# Side-chain substitutions in a nanobody designed against a Paraburkholderia LprI-like protein

The target was a lysozyme inhibitor LprI-like N-terminal domain-containing protein from Paraburkholderia, or possibly one domain of it. The site was a largely helical surface, with exposed aromatic, aliphatic and basic side chains, beside the N-terminal loop.

Target sequence: MLANCDANQMSLNFCAWRDRVVAEQKLQDVVEDKSAKFPSCKARLEKKIAGWKKRRDASCKKSAEVKYGGGSILPMEIAACQTAETDHMTKVVGSIRRCD

Starting nanobody (VHH) sequence: QVQLVESGGGLVQPGGSLRLSCAASGRDAGIISSYGMAWFRQAPGQGLEAVAWISSDGSNTYYADSVKGRFTISRDNSKNTLYLQMNSLRAEDTAVYYCAAFDVDYLYDDYWGQGTLVTVSS

The predicted pose of the binder on its target:
């Protein structure tokens, strides 16, 4: 019938990927909101997010590989790390009150 | 190089049905048969919601609770096409529907369509 996230590792990997997609959309929404409220911040904020995203991806891949090695669980753990980092950045961006 | 293109959206009455399609195109469209595929939707003023997912070989499917029993995801790898059969449509199903493909091993970037609008209204 209908499946859930716990059915197998493939399902867990999809659900972790889904959660990252949702978290990234939430971050993008907050970035757009702040850029609209503080237009002079837009370029700096976009550069900050781009740099942070590269560091997030490298760090999450490295951390997951160190802790878990290879195997079918690795995509899930990378995506979970990325989600947590993205949720944190959403809070950081949401707290911005000035371009500095 | 792969592009995903959704079609089949439109205006439909509550209780009606629609079938969405998502065709992969481009020089390397055949690689999509190795990817898991999903439908997402975004209603006006709301966040992105995963609707359904299907494994690369079609053997595993997953549905959001809000659509279970009403929507069916399927794929035809010989045509590089993903489908969403939507039955018993409700006003809350009104959204832009997006097709996505992802590499379960995280080796390559995701692919996304541009979306197709579904409006459920009297």

Residues were numbered sequentially along each chain, without an antibody scheme. Every structure and every effect on binding was computed, and none was measured.

In the starting model, target F14 was contacted by binder A38, W53 and F102, and target W17 by binder F40, A100, F102, Y106, D110 and W112. The binder's framework also covered target R18, V21 and Q25, while its second complementarity-determining region (CDR2) reached target N4 and N8. All substitutions were in the binder. Each variant was built on, and compared with, the best design up to that point, termed the baseline.

## A100→M

The CDR3 substitution A100→M scored below the starting design. Alanine had rested against target W17, whereas the methionine variant could not be placed reliably on the target. The longer side chain probably lacked room beside the indole ring.

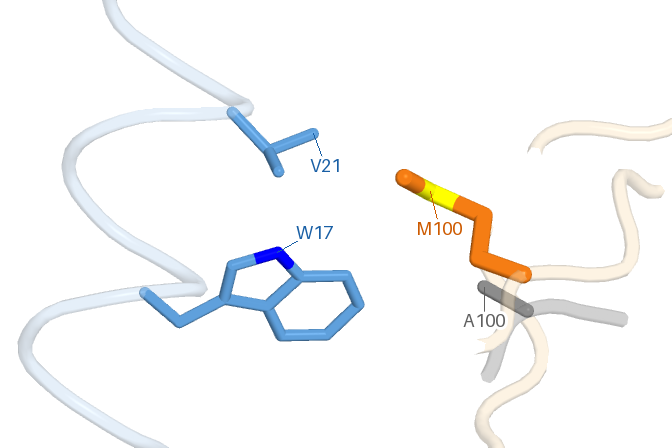
A100→M beside target W17 and V21, with the old side chain in gray, the new one in orange and target residues in blue. Throughout, dashed lines are the polar contacts of just the one model drawn; the description keeps to bonds found in a majority of the models.

## A38→I

Predicted binding was far weaker with A38→I in CDR1. The alanine methyl group had touched target F14, and no dependable arrangement of the complex emerged with isoleucine. A bulky, branched residue may have prevented the binder from approaching that ring closely.

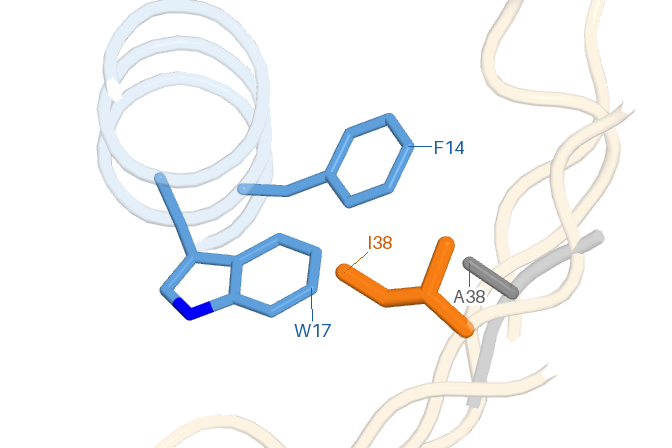
A38→I with target F14 and W17.

## W53→T

In CDR2, W53→T was disfavored by the calculation. Tryptophan had spanned target M10, S11 and F14, a mostly nonpolar patch suited to a broad ring. Threonine presumably covered too little of it, although the variant's placement was too uncertain to confirm this.

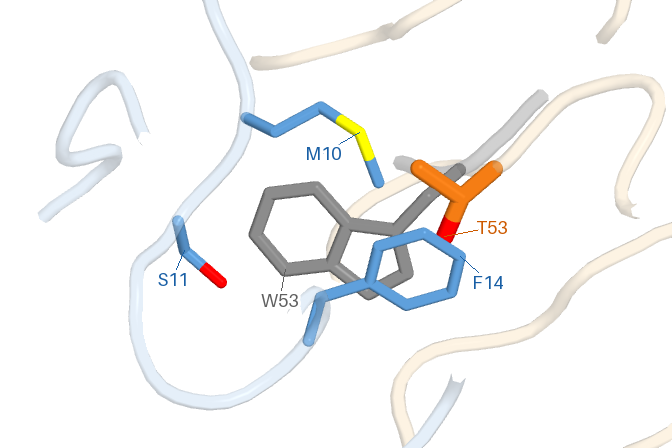
W53→T with target M10, S11 and F14.

## W53→V

The W53→V variant also scored below the baseline. Valine retained target F14 but reached neither M10 nor S11, and binder N60 and Y62 lost their respective contacts with target N8 and N4. New packing elsewhere, on target L2, M10 and Q25, did not compensate, suggesting that hydrophobicity alone was insufficient at this position.

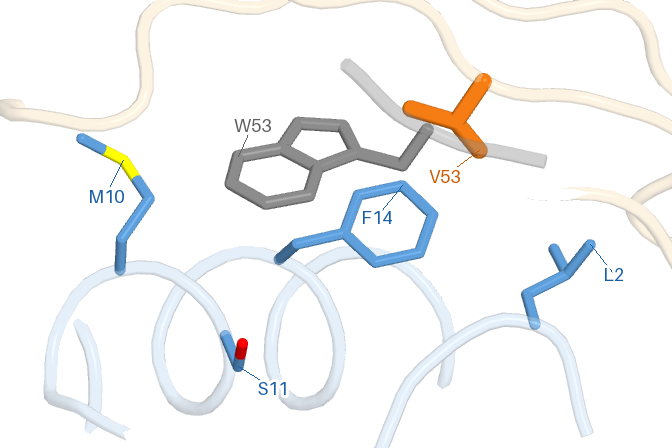
W53→V with target L2, M10, S11 and F14.

## F102→Y

The calculation favored F102→Y in CDR3, and this variant became the baseline. Like phenylalanine, tyrosine lay against target F14 and W17. Its added hydroxyl had no identified hydrogen-bond partner on the target, so the contacts at this position did not explain the gain.

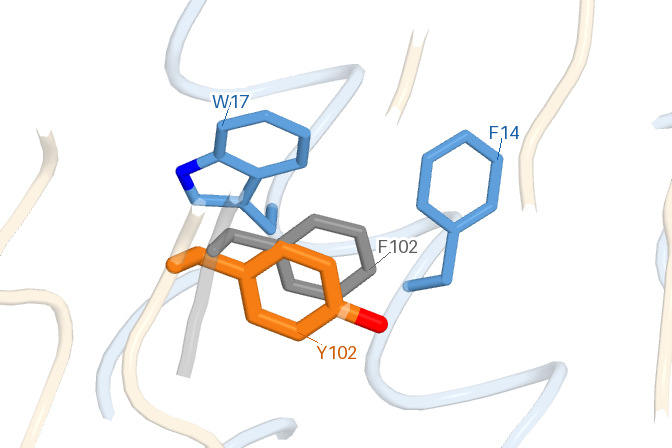
F102→Y with target F14 and W17.

## W53→T revisited

On the baseline carrying Y102, W53→T again weakened predicted binding. This time the complex could be modelled, with the binder shifted and threonine touching only target F14. Binder N60 lost its hydrogen bond to target N8, and binder Y62 left target N4 and F14. The large ring therefore appeared to help position the rest of CDR2.

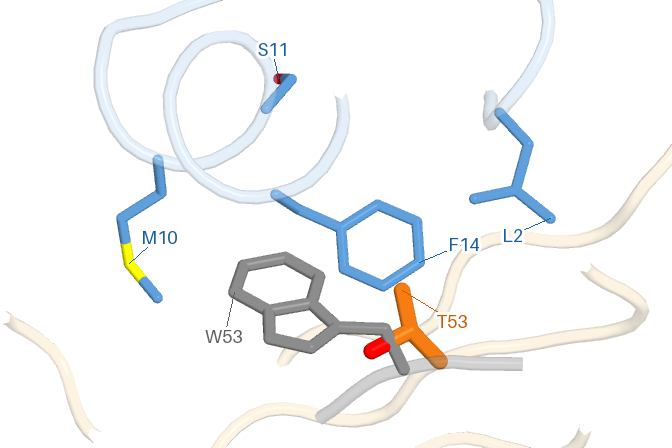
W53→T with target L2, M10, S11 and F14.

## N60→S and Y108→D

A variant combining N60→S in CDR2 with Y108→D in CDR3 scored below the baseline. Asparagine had hydrogen-bonded to target N8 and leaned on M10, while tyrosine had only grazed target R20 and Q82. Neither replacement held a consistent contact, the binder moved, and its Y62 separated from target N4. Both new side chains had less reach, but the loss could not be assigned to either alone.

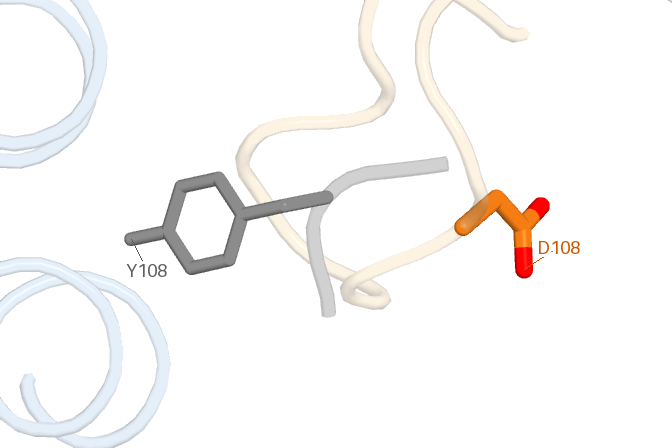
Y108→D, with the old binder superposed on the new pose and no target residue near enough to draw.

## Y62→R

Predicted binding was weaker after Y62→R in CDR2. Tyrosine had packed against target N4 and F14 and hydrogen-bonded to R18. Arginine stayed against target N4 and formed hydrogen bonds to its backbone and to S11, while binder N60 lost its bond to target N8. The new bonds may have been outweighed by the cost of bringing a positive charge near target R18.

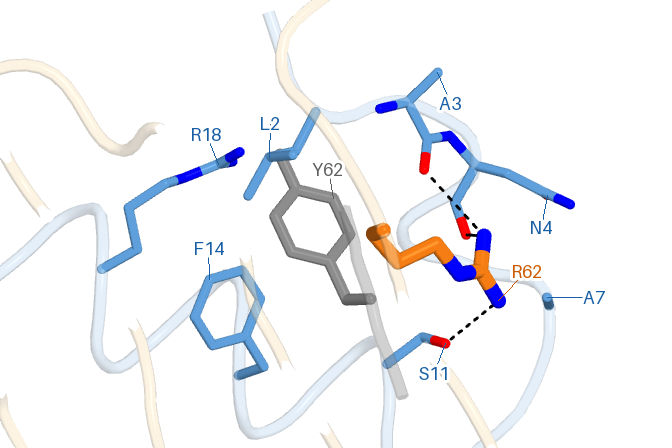
Y62→R among target residues including N4, S11, F14 and R18.

## A38→M

The calculation strongly disfavored A38→M. In this baseline the CDR1 alanine sat against target W17, and with methionine the model gave no trustworthy binding geometry. A flexible, unbranched chain had now fared much like isoleucine, pointing to size as the likely obstacle.

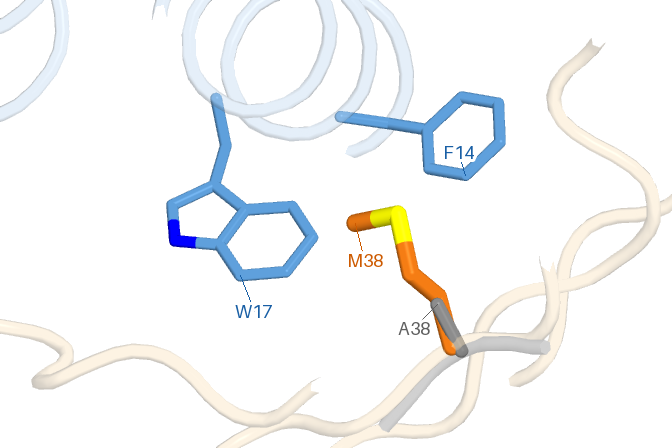
A38→M with target F14 and W17.

## L107→Y

The CDR3 substitution L107→Y left predicted binding essentially unchanged and was not carried forward. Neither leucine nor tyrosine engaged the target persistently in these models, which was consistent with the neutral result.

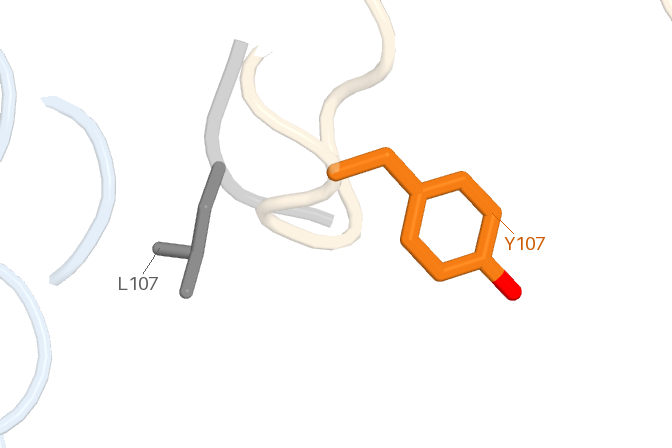
L107→Y, with the old binder overlaid on the new pose and no target residue close enough to show.

## N60→V

With N60→V, the design scored below the baseline. Valine preserved the contact with target M10, but its hydrocarbon side chain could not hydrogen-bond to N8, and binder Y62 lost its packing on target N4. The penalty may have reflected this looser association between CDR2 and the target's N-terminal loop, with no new interaction in return.

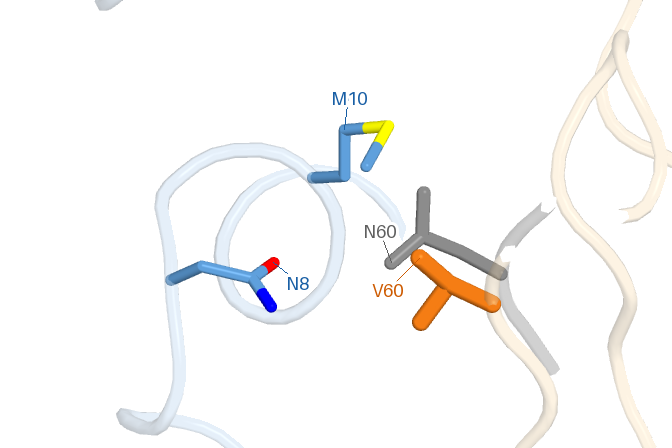
N60→V with target N8 and M10.

## W53→Q

The W53→Q variant scored far below the baseline. The ring that had covered target M10, S11 and F14 was gone, and no reliable complex was obtained. A flexible polar amide was probably a poor match for the methionine and phenylalanine of this patch.

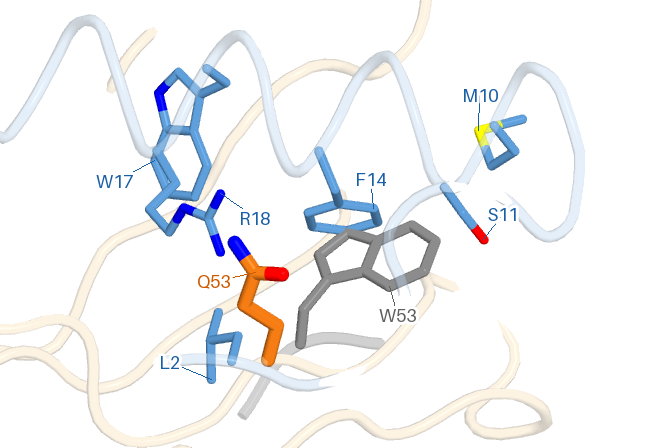
W53→Q among target residues including M10, S11 and F14.

## D110→I

In CDR3, D110→I was disfavored by the calculation. Aspartate had formed a salt bridge with target R20, and had both packed against and hydrogen-bonded to W17. Isoleucine, capable of neither polar interaction, made no lasting contact. Binder D109 took over the salt bridge and the packing, but it did not restore the hydrogen bond and lay close to the like charge of target E24, which plausibly made it an inadequate replacement.

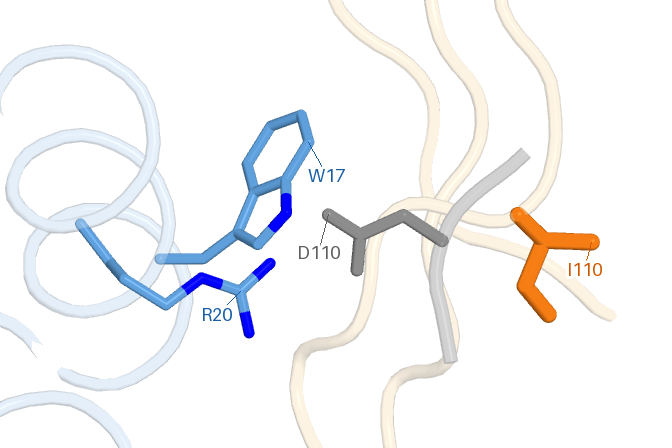
D110→I with target W17 and R20.

## Y102→N

Predicted binding weakened with Y102→N. Tyrosine had bridged target F14 and W17, whereas asparagine reached only W17, and binder Y62 also lost contact with target N4. Since phenylalanine had likewise touched both aromatic residues, a ring seemed necessary to span them.

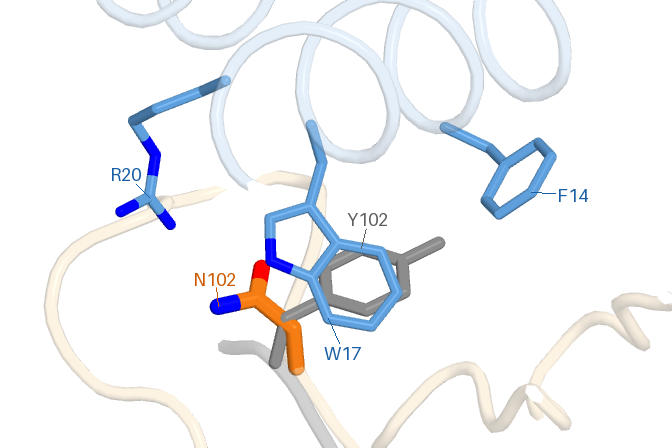
Y102→N with target F14, W17 and R20.

## Y106→S

The CDR3 variant Y106→S scored above the baseline and replaced it. Although tyrosine had contacted target W17, P75 and A79 in the starting model, it had no stable partner once Y102 was present. Serine merely brushed target P75. Removing an unengaged bulky ring may have let the loop settle more easily, but the contacts offered no clear explanation.

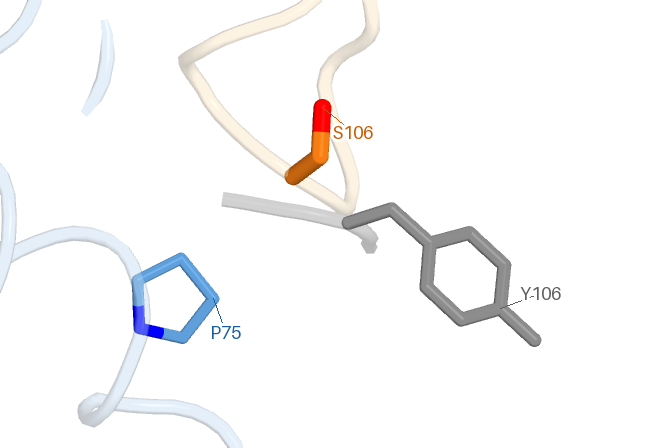
Y106→S with target P75.

## Y102→N revisited

On the baseline carrying S106, Y102→N made predicted binding far weaker. Asparagine again kept target W17 and gave up F14, and this time binder W53 also lost target S11. The result supported a role for the aromatic ring in both backgrounds, although the reason for the larger penalty was unclear.

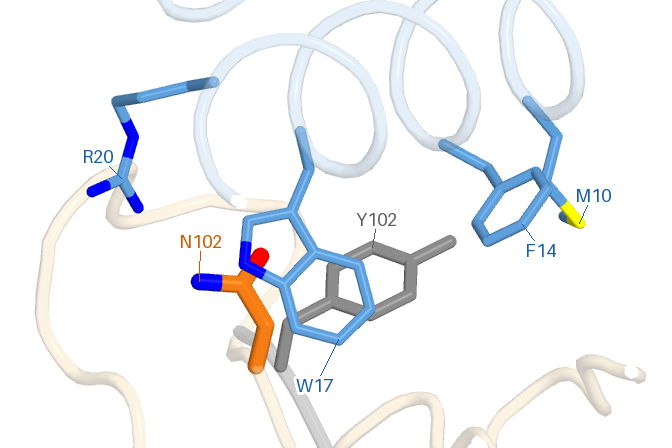
Y102→N with target M10, F14, W17 and R20.

## N60→H and Y62→N

Together, N60→H and Y62→N were favored by the calculation, and both entered the baseline. Histidine packed against target M10 in place of the earlier hydrogen bond to N8. At binder position 62, packing on target A3 and F14 and a hydrogen bond to R18 gave way to a hydrogen bond with the A3 backbone. Binder A38 gained contact with target F14, while binder W53 lost target S11. The pair may have given CDR2 a better overall fit, but neither substitution was tested alone.

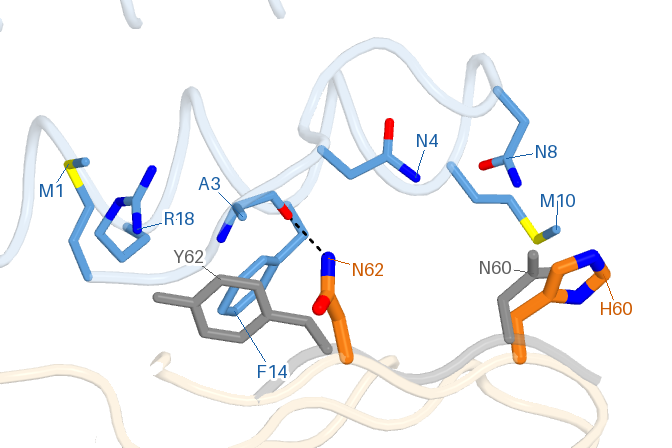
N60→H and Y62→N among target residues including A3, N8, M10, F14 and R18.

## W53→F

The W53→F variant scored about level with the baseline, so tryptophan was retained. Phenylalanine preserved the packing on target M10 and F14 and added S11. Binder A50 gained contact with target F14, whereas binder N62 lost its bond to the target A3 backbone. Set against threonine, valine and glutamine, this result suggested that an aromatic face mattered more than the indole itself.

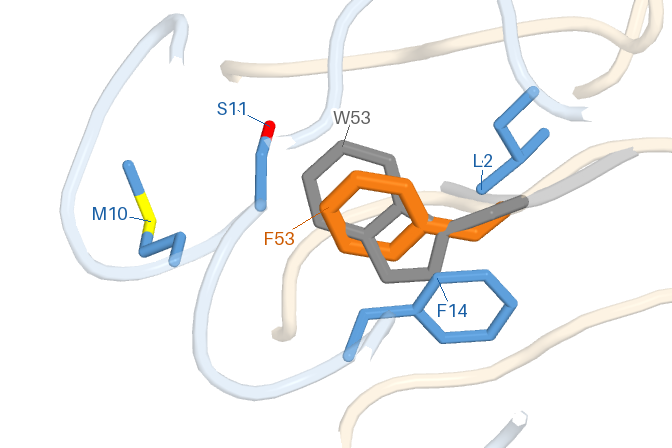
W53→F with target L2, M10, S11 and F14.

## The resulting design and the preferences of the site

The best design carried N60→H, Y62→N, F102→Y and Y106→S. It scored far above the starting nanobody, and its interface was predicted with confidence.

Final sequence: QVQLVESGGGLVQPGGSLRLSCAASGRDAGIISSYGMAWFRQAPGQGLEAVAWISSDGSHTNYADSVKGRFTISRDNSKNTLYLQMNSLRAEDTAVYYCAAYDVDSLYDDYWGQGTLVTVSS

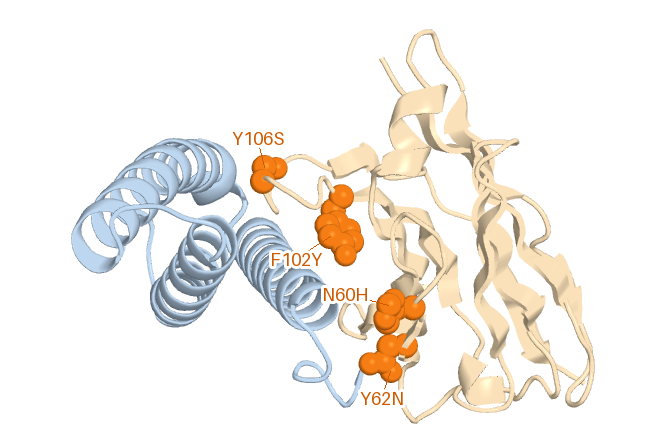
The whole final complex, with the target in pale blue, the binder in pale orange and the side chains that differ from the start as orange spheres.

The predictions favored a binder that enclosed target F14 and W17 with a combination of aromatic and very small side chains. Binder position 53 suited tryptophan or phenylalanine over target M10 and F14. Position 102 suited a ring spanning target F14 and W17, with tyrosine preferred to phenylalanine. Alanine was favored over the larger residues tried at positions 38 and 100, and aspartate at 110 supplied polar interactions with target W17 and R20.

Toward the edges of the interface, the calculation favored the binder's H60 and N62 as a pair, and serine over tyrosine at 106. In the final model, binder L107 lay against target N13, P75 and M76 and hydrogen-bonded through its backbone to R20, while binder Y108 contacted target R20 and hydrogen-bonded to D57. Binder F40, L48, A50 and W112 together covered target L2, W17, R18, V21 and Q25, although these positions were never varied.

The changes to avoid, according to the predictions, were added bulk at binder positions 38 or 100, loss of the aromatic ring at 53 or 102, valine at 60, arginine at 62, and replacement of the carboxylate at 110 with a nonpolar side chain.